Minibinder design review: oxidoreductase SSP0419

The target is the uncharacterized oxidoreductase SSP0419 from Staphylococcus saprophyticus subsp. saprophyticus.

Target sequence: MVELQDKVAVVTGASSGIGASIAETLANQGVKVVLTGRDESRLAEVAKRIQDNKQAVVETSIVDVTHKEEVTELVEKTKEKFGQIDILVNSAGLMLSSAITEGDVEAWEAMIDVNIKGTLYTINAVLPSMLNQSSGHIINIASISGFEVTKKSTLYSASKAAVHSITQGLEKELAKTGVRVTSISPGMVDTPLSGDTDWGARKKLDPKDIAEAAIYALQQPSHVNVNEVTVRPV

Starting binder: RNLSITITIRVLPSEDFGEADAQRLADFYREEFRRQGYRVFIRIEEDDGFWRLTLRIRPEDDQ

Predicted starting complex, target first:
């Protein structure tokens, strides 16, 4: 397995359960992490937990991934401070549920902007330097919902299907460049938005389960590209 | 852990990586996950000039 010590990571959606867990796990591996998100207080809480390890290197940056200029500035400042970017984790996401007949066009547009455009903006910002380095790893947090559509999830599922397609296209185009691309598609993850229900034979995933999948993909030798991981509770 | 995991891996072609190397890599992954209490099925294919391993990972017993 490849050591991650001293690599530089940008994690979007780092104030959320999955993004926060990935950032914490990366920092525990000696990765220098830049936490991005819109919620300053939640980012500060995640940074504080990481800094319980006195040797950890963490920065926060308040960024709306739907604003190209903010994403460009994030990448420029990260390179100025740390020299390069080795890892991009796209975990920023928006899930707004409603019946298709409600016609909530603004919610549909918001999910396209965050889940699709936000993913592309961060990739576009880091990719030139990763290509110059002939190294880098882009991890996109997708969803089982991108494969399996349920009632009230049409646009969310469509947006996560787009993330799958973006990842597949990138892996084909970047295959011999030294830049690797992975999508991770979780099932139900235990987050504040998950309802508490009688689960029968199934449980929600721990955000740490997703973080471990991300680390597994990152630690493979450079000629081994983990393209897609799905994780479901049994 | 009680997880169902599917992993798709592509290995860059090289003069030093053939079918036997793909099988050895598969055997390594199978043993790695079996030690963690998983049953692993691995499919090995040659696809678009790459070796592709598809790992289907399930708890070993009725868990």
């Amino acid at each position: 397995m490849v050591e991650l010590q001293d690599k530089v990571a940008v994690v979007t959606g780092a104030s959320s359960g999955i993004g926060a867990s990935i950032a914490e796990t990366l920092a525990n591996q000696g990765v220098k992490v830049v936490l991005t998100g819109r919620d300053e207080s939640r980012l500060a809480e995640v940074a504080k937990r990481i800094q319980d390890n006195k040797q950890a290197v963490v920065e926060t940056s308040i960024v709306d991934v739907t604003h190209k200029e903010e994403v460009t500035e994030l990448v420029e400042k990260t390179k100025e401070k740390f020299g390069q970017i080795d890892i991009l984790v796209n975990s920023a996401g928006l899930m707004l549920s409603s019946a298709i007949t409600e016609g909530d066009v603004e919610a549909w547009e918001a999910m396209i902007d965050v889940n699709i455009k936000g993913t592309l903006y961060t990739i576009n910002a880091v990719l030139p330097s990763m290509l110059n380095q002939s190294s880098g790893h882009i991890i996109n947090i997708a969803s089982i919902s991108g494969f399996e559509v349920t009632k009230k999830s049409t646009l969310y599922s469509a947006s996560k299907a787009a993330v799958h397609s973006i990842t597949q296209g990138l892996e084909k185009e970047l295959a011999k460049t030294g830049v690797r691309v992975t999508s991770i598609s979780p099932g139900m993850v235990d987050t504040p938005l998950s309802g508490d229900t009688d689960w029968g034979a199934r449980k929600k995933l721990d955000p740490k389960d997703i973080a471990e999948a991300a680390i597994y993909a990152l630690q493979q030798p450079s000629h081994v590209n983990v393209n897609e991981v799905t994780v479901r509770p049994v | 852990r009680n997880l169902s995991i599917t992993i798709t891996i592509r290995v860059l072609p090289s003069e030093d990586f053939g079918e036997a190397d793909a099988q050895r890599l598969a055997d390594f992954y199978r043993e790695e996950f079996r030690r963690q209490g998983y049953r692993v099925f691995i499919r090995i294919e040659e696809d678009d000039g790459f070796w592709r391993l598809t790992l289907r990972i399930r708890p070993e017993d009725d868990q």

None of these binders has been made or assayed; every structure and every effect on binding is a prediction.

Step 1 applies I5→M + R10→Y + E32→G to the starting binder. On its first strand, I5 grazes target V229, T230 and V231, while R10 forms a salt bridge with target E171 and rests against N227. E32, on the helix, brushes target M1 and Y216. The modelled interaction gets much weaker. M5 settles against target V231, G32 has no lasting contact, and Y10 keeps a backbone bond to target N225 but loses the salt bridge. That loss may contribute, though the replacements cannot be separated here.

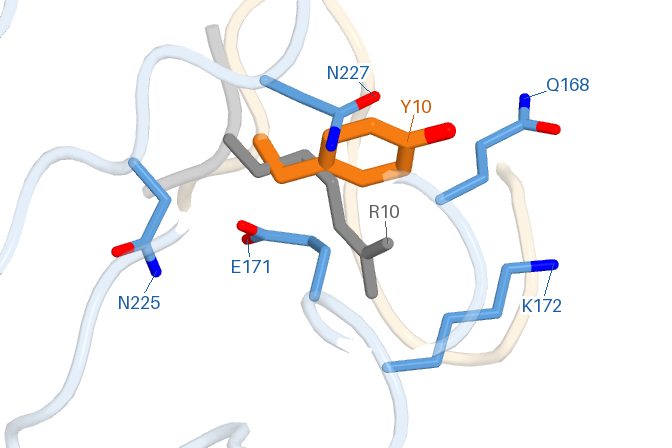
R10→Y beside target E171, K172, N225 and N227, with the old side chain gray, the new one orange and target residues blue. These views use one predicted model apiece and draw its polar contacts as dashes; a bond that most other predictions lack is treated as absent in the text.

Step 2 tries R1→S + I5→M + R10→K, again on the starting design, where the terminal R1 pairs with target D209, I5 skims V231 and R10 pairs with E171. The set is expected to hurt. K10 preserves the salt bridge and M5 meets target V231, but S1 holds nothing, and binder L12 and F17 lose their contacts with target H223. A positive charge at position 10 appears insufficient to offset these losses.

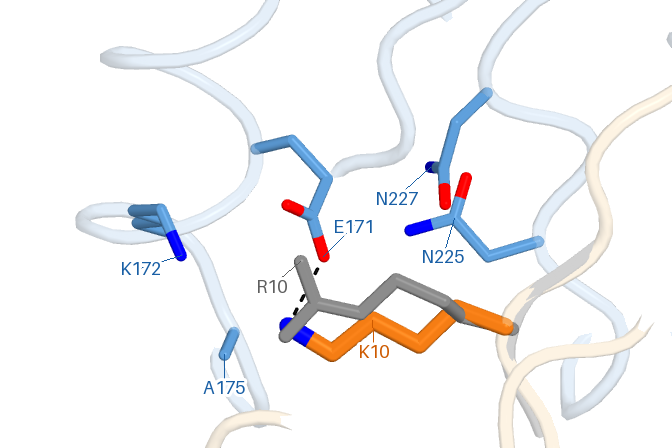
R10→K among target E171, K172, N225 and N227.

Step 3 combines R1→S + T8→I + R10→Y. The arginines pair with target D209 and E171, and T8 shares backbone hydrogen bonds with target N227 and E228. This is predicted to diminish binding. The binder shifts, bringing I8 and Y10 against target Y216 and breaking the backbone bond from N2 to target V234. The more hydrophobic side chains may draw the strand out of its original alignment.

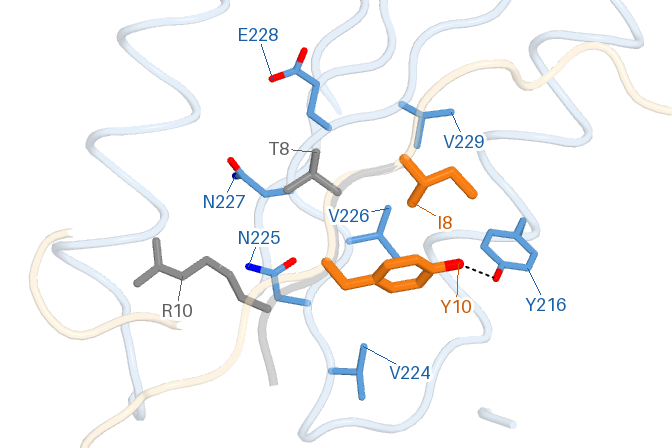
R10→Y and T8→I with target Y216 and the stretch from V224 to V229.

Step 4 makes the single replacement I7→V, at a mid-strand residue lying against target Y216 and V229. The modelled interaction gets slightly stronger, and this design becomes the incumbent. V7 retains the contact with target V229 while easing away from Y216. Valine is still branched and well suited to a strand, and its smaller size may fit a little more comfortably.

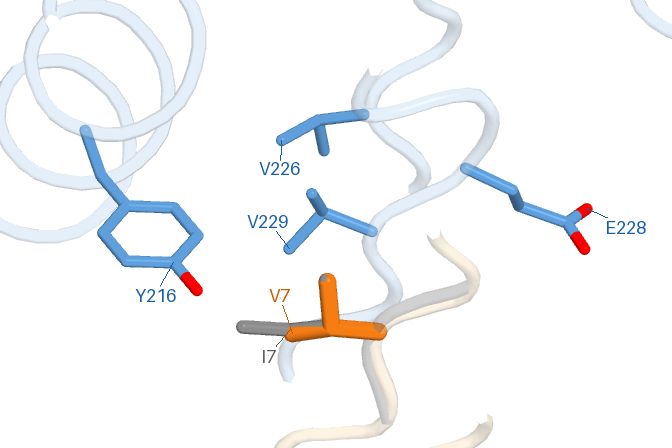
I7→V near target Y216, V226, E228 and V229.

Step 5 tests T8→I alone, where threonine pairs through its backbone with target N227 and E228. The replacement is predicted to be very harmful. I8 keeps those bonds and adds contact with target E228, but T6 loses a hydrogen bond to target T230 and I9 leaves target V226. A hydrophobic group may suit these polar neighbours poorly, although the contacts hardly explain so large an effect.

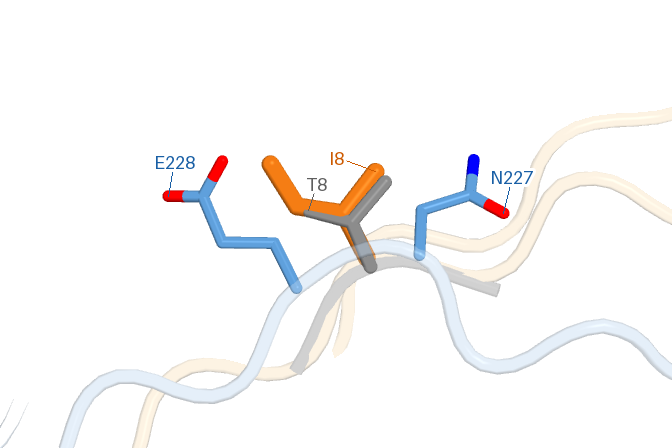
T8→I next to target N227 and E228.

Step 6 introduces S4→E + T6→Q + F17→N. S4 and T6 make backbone bonds with target R232 and T230, and the loop residue F17 leans on target H223. Predicted binding diminishes. The strand pairing survives, but Q6 lacks threonine's additional hydrogen bond to target T230, and N17 no longer holds H223. Losing the aromatic contact or a strand-favoring threonine could each be responsible.

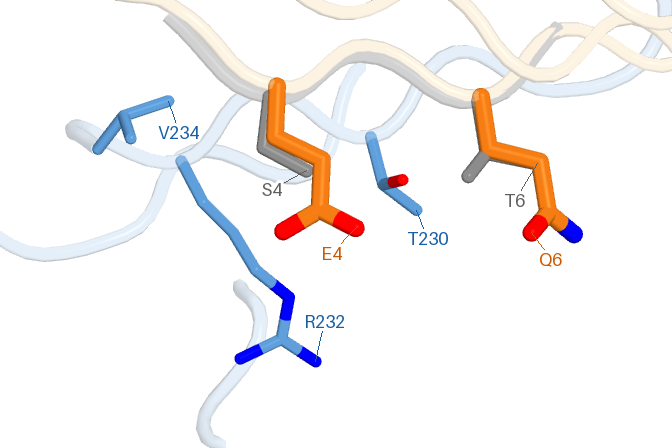
S4→E and T6→Q alongside target T230, R232 and V234.

Step 7 is F50→R, on the binder's third strand, where the ring rests on target A175. It is predicted to be harmless but no real help, so the incumbent stays. R50 forms a salt bridge with target E171, which suggests a roughly even trade of a small hydrophobic contact for a charge pair.

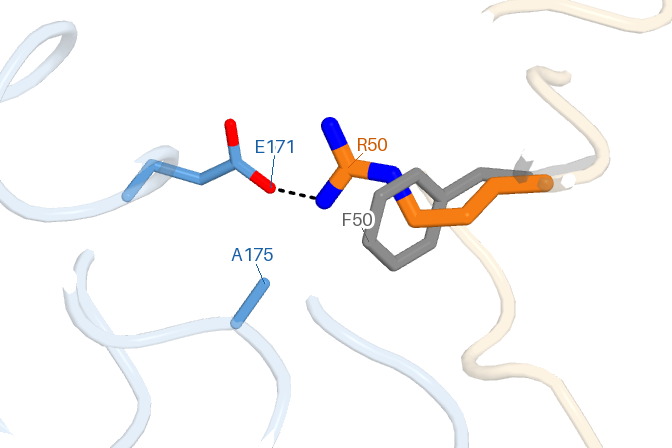
F50→R with target E171 and A175.

Step 8 makes N2→M in the binder's opening loop, whose backbone bonds here to the target's last residue, V234. This is expected to hurt. M2 lies against target V234 without that bond, and T6 also loses a hydrogen bond to target T230. Side-chain contact seems a poor substitute for backbone pairing at this end.

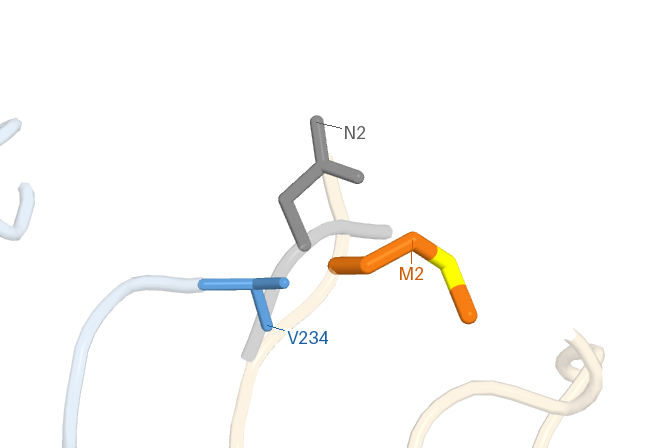
N2→M beside target V234.

Step 9 brings together V7→I + T8→I + R10→K. In the incumbent, V7 touches target V229, T8 pairs with target N227 and E228, and R10 bonds to target N225 while sitting near the like-charged K172. The modelled interaction gets weaker. I7 regains target Y216 and K10 pairs with target E171, yet the losses at T6 and I9 seen in step 5 recur. That pattern makes I8 the likeliest cause.

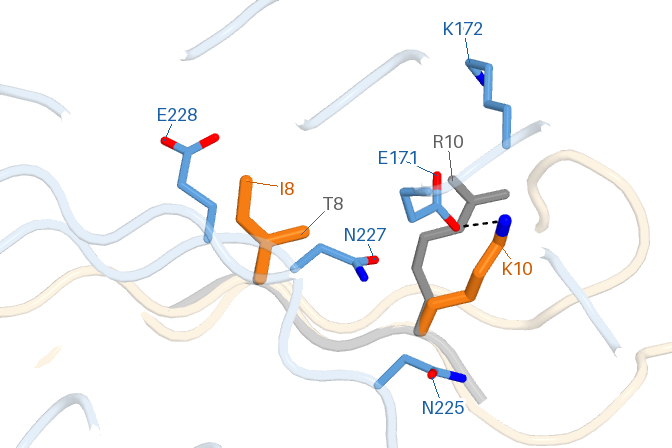
R10→K and T8→I with target E171, K172, N227 and E228.

Step 10 isolates R10→Y, removing an arginine that rests on target N227 and shares a backbone bond with N225. It is predicted to diminish binding sharply. Y10 instead hydrogen-bonds to target Y216 and lies among Q220, V224 and V226, while binder N2 and T6 lose their backbone pairing. The ring probably favors this more hydrophobic patch at the expense of the strand's alignment.

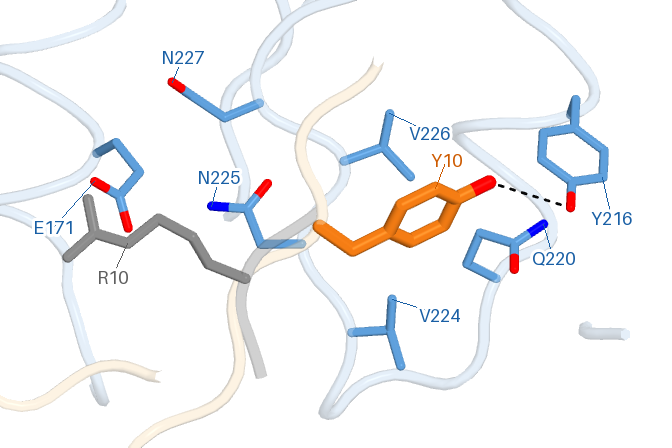
R10→Y with target E171, Y216, Q220, V224 and V226.

Step 11 applies L3→I + Y29→Q + R34→Y. L3 sits against target D209 and V231. On the helix, Y29 contacts target Y216 and hydrogen-bonds to Q220, whereas R34 has no stable partner. The combination is predicted to boost binding and becomes the incumbent. I3 additionally reaches target L205, Q29 hydrogen-bonds to both target Y216 and Q220, and Y34 stays off the interface. Fuller packing at position 3 and a better polar match at 29 are both plausible, but neither is tested alone.

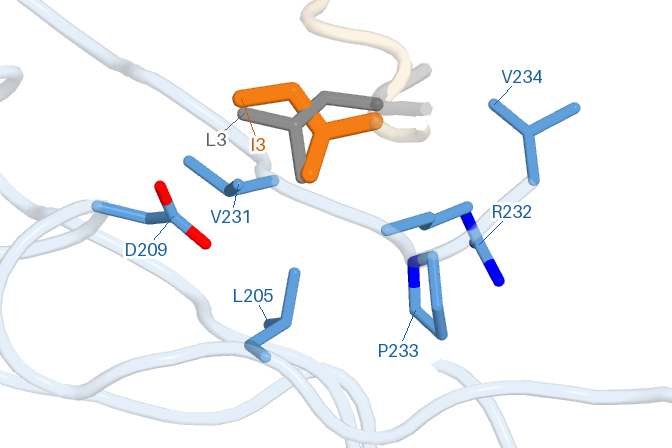
L3→I among target L205, D209 and V231.

Step 12 tries I5→N + V11→H + L25→T. I5 only skims target V229 and T230, V11 grazes target H223, and the helix residue L25 covers target V224. These replacements are predicted to be harmful. H11 gains contact with target H223 as F17 loses it, while N5 and T25 make only glancing contact. Swapping hydrophobic side chains for polar ones may loosen the packing around the paired strands.

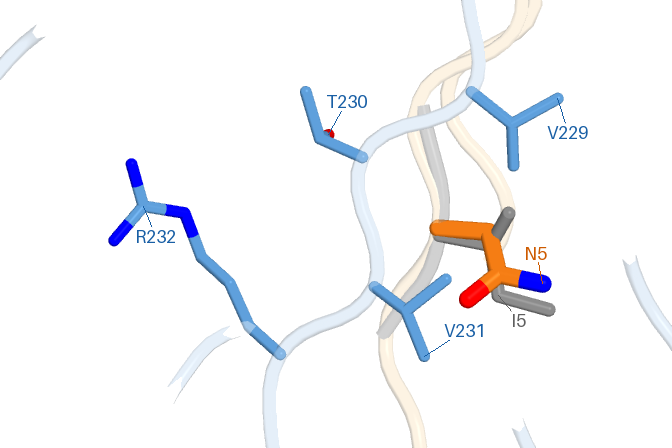
I5→N opposite target V229, T230, V231 and R232.

Step 13 makes I3→D + V7→K + F33→L. I3 nestles against target L205, D209 and V231, V7 now touches both target Y216 and V229, and F33 meets Y216 from the helix. The modelled interaction gets far weaker. No reliable bound arrangement emerges, so new contacts cannot be assigned. Placing charges at hydrophobic positions, including an aspartate near target D209, is a likely reason.

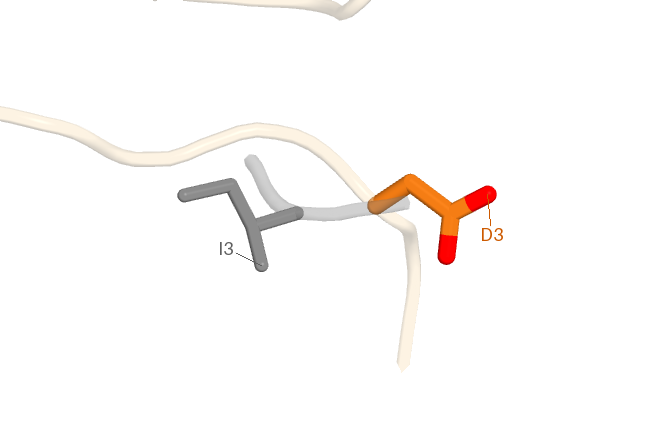
I3→D, with the old binder overlaid on the new pose and no target residue near enough to draw.

Step 14 tests I3→W + V7→N + L12→N. I3 and V7 have the contacts just described, and L12 makes a backbone bond with target H223. The set is expected to hurt badly. W3 spreads over target K203, K204, L205, D209 and P233, but N2 and S4 lose their backbone pairing. N7 keeps only target V229, and N12 trades its bond for contact with target A175. The bulky tryptophan may pry up the end of the strand.

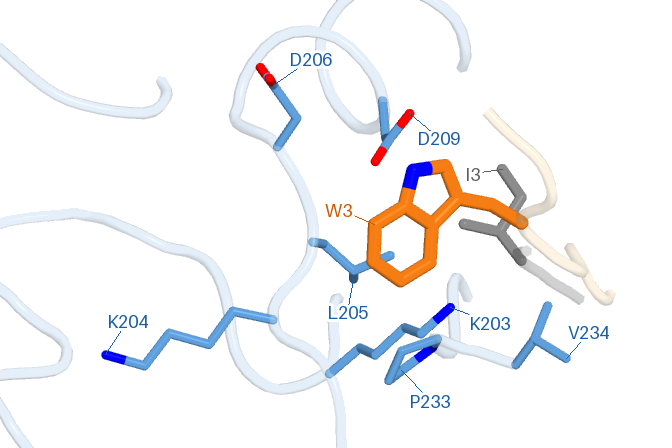
I3→W with target K203, K204, L205, D209 and P233.

Step 15 combines T8→I + R10→Y + F17→Y. T8 and R10 pair with the target backbone at N227, E228 and N225, and F17 rests on target H223. Predicted binding diminishes greatly. Y17 keeps its partner, but the binder shifts as I8 and Y10 both move onto target Y216. The resemblance to step 3 suggests that these strand replacements again disturb the alignment.

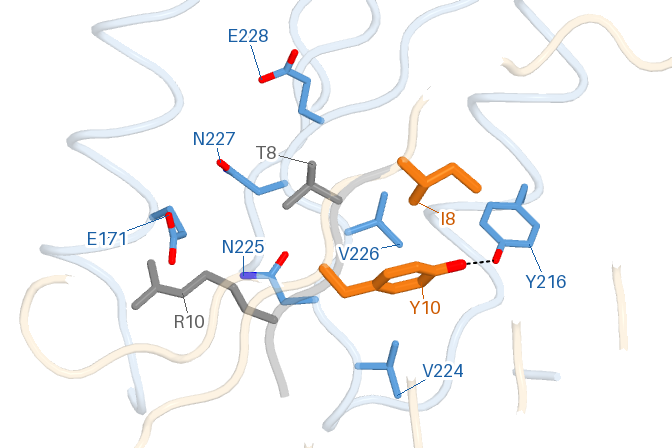
R10→Y and T8→I near target Y216, V224, V226, N227 and E228.

Step 16 changes consecutive strand residues with V7→F + T8→K + I9→Y. V7 contacts target Y216 and V229, T8 pairs with target N227 and E228, and I9 lies on target V224 and V226. The result is a much weaker modelled interaction. Both rings reach target Y216 and V226, and K8 forms a salt bridge with target E228, but binder I3, F17 and L25 lose their respective contacts with V231, H223 and V224. Crowding at the centre may push the surrounding residues away.

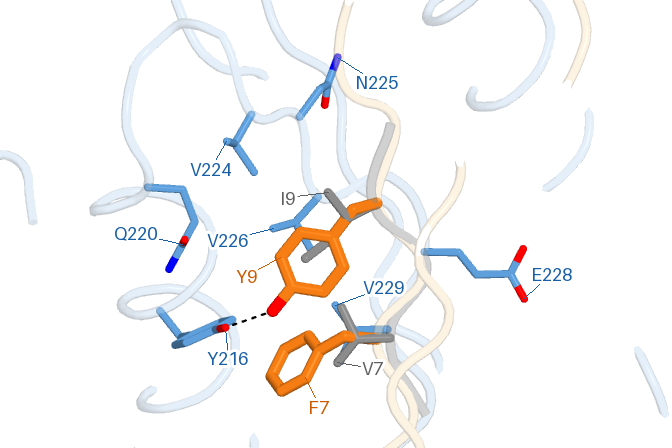
I9→Y and V7→F with target Y216, V224, V226 and V229.

Step 17 introduces I9→F + F33→L + R52→N. I9 sits on target V224 and V226, F33 touches target Y216, and R52, on the third strand, has no persistent target contact. This is predicted to be very harmful. The binder's placement is too uncertain to read contacts from. A ring may be too large at position 9, or leucine too short at 33, but both ideas remain conjecture.

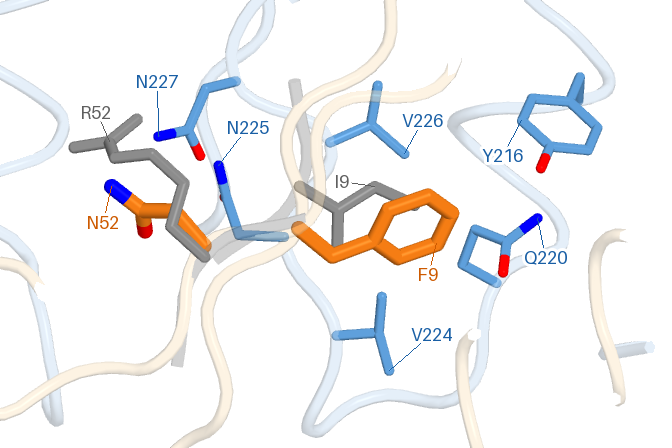
I9→F and R52→N, shown with target Y216, Q220, V224 and V226.

Step 18 is P59→V, at the end of the third strand, where proline touches target V234. The modelled interaction gets weaker. V59 makes no lasting contact, binder R58 takes over against V234, and I3 slips off target V231. Proline's rigid ring may help position this corner of the binder.

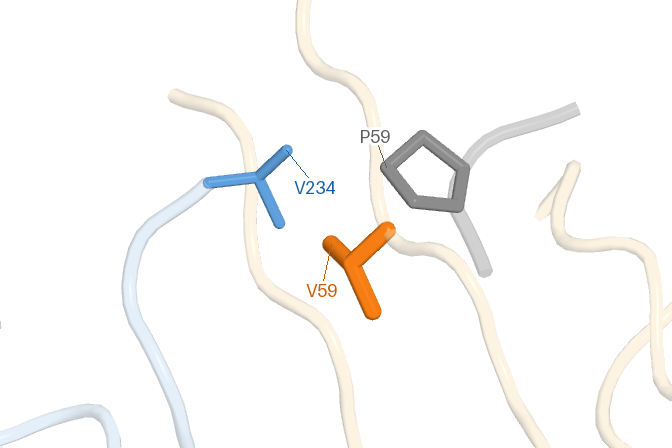
P59→V and target V234.

Step 19 applies I5→M + L12→E + F50→R. I5 brushes target V229 and T230, L12 shares a backbone bond with target H223, and F50 rests on target A175. The set is predicted to be helpful and is carried forward. M5 reaches target V231, and R50 pairs with target E171. E12 keeps the backbone bond, lies against target H223, and adds hydrogen bonds to target N225 and the backbone of K176. Since F50→R alone is neutral in step 7, the gain may come from E12, M5 or the combination.

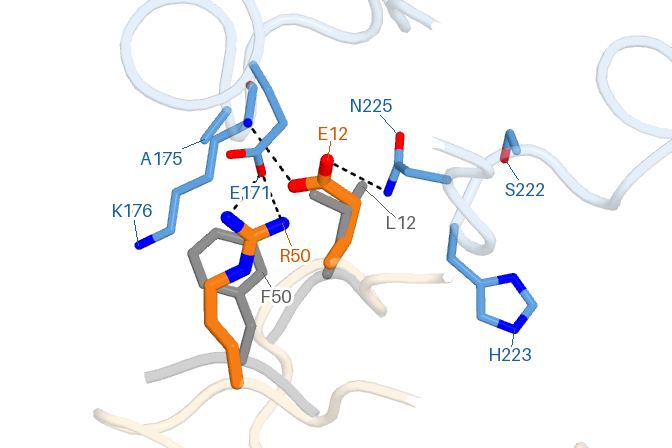
L12→E and F50→R among target E171, A175, K176, H223 and N225.

The best design comes from step 19 and carries L3→I + I5→M + I7→V + L12→E + Y29→Q + R34→Y + F50→R. Its interface is predicted with confidence, and its modelled interaction is far stronger than that of the starting binder.

Final binder: RNISMTVTIRVEPSEDFGEADAQRLADFQREEFYRQGYRVFIRIEEDDGRWRLTLRIRPEDDQ

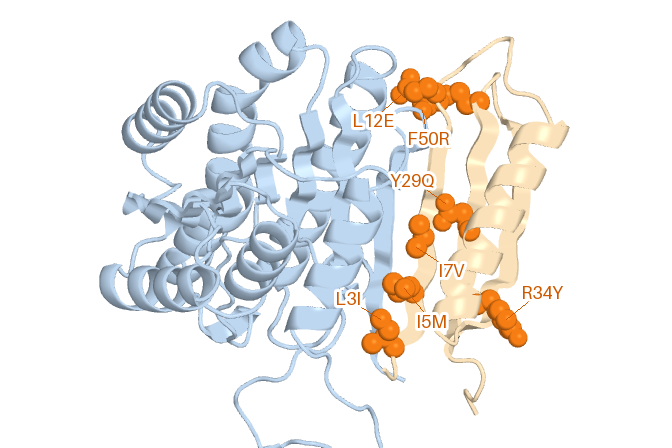
The whole final complex, with the target pale blue, the binder pale orange and side chains that differ from the start as orange spheres.

The predictions favor a binder whose residues 2 to 12 pair, backbone to backbone, with the target from V234 back to H223. Along that strand they favor moderately sized hydrophobic side chains: I3 at target L205 and V231, M5 at V231, V7 at Y216 and V229, and I9 at V224 and V226. Between these, the preferred residues are polar, namely N2, S4, T6, T8 and R10, with single replacements supporting positions 2, 8 and 10.

Around the strand, the favored design holds target Y216 with Q29 and F33, target H223 with F17, target V224 with L25 and target V234 with P59. Charged residues occupy the edges, with R1 at target D209 and E212, E12 at target N225 and the K176 backbone, and R50 at target E171. Most of these choices are assessed only in groups.

The clearest things to avoid are isoleucine at position 8 and tyrosine at 10, each predicted to be very harmful alone. Sets that put large rings at 3, 7 or 9, or charges at 3 and 7, also fare poorly. In these models, new side-chain contacts generally fail to make up for disturbed strand pairing.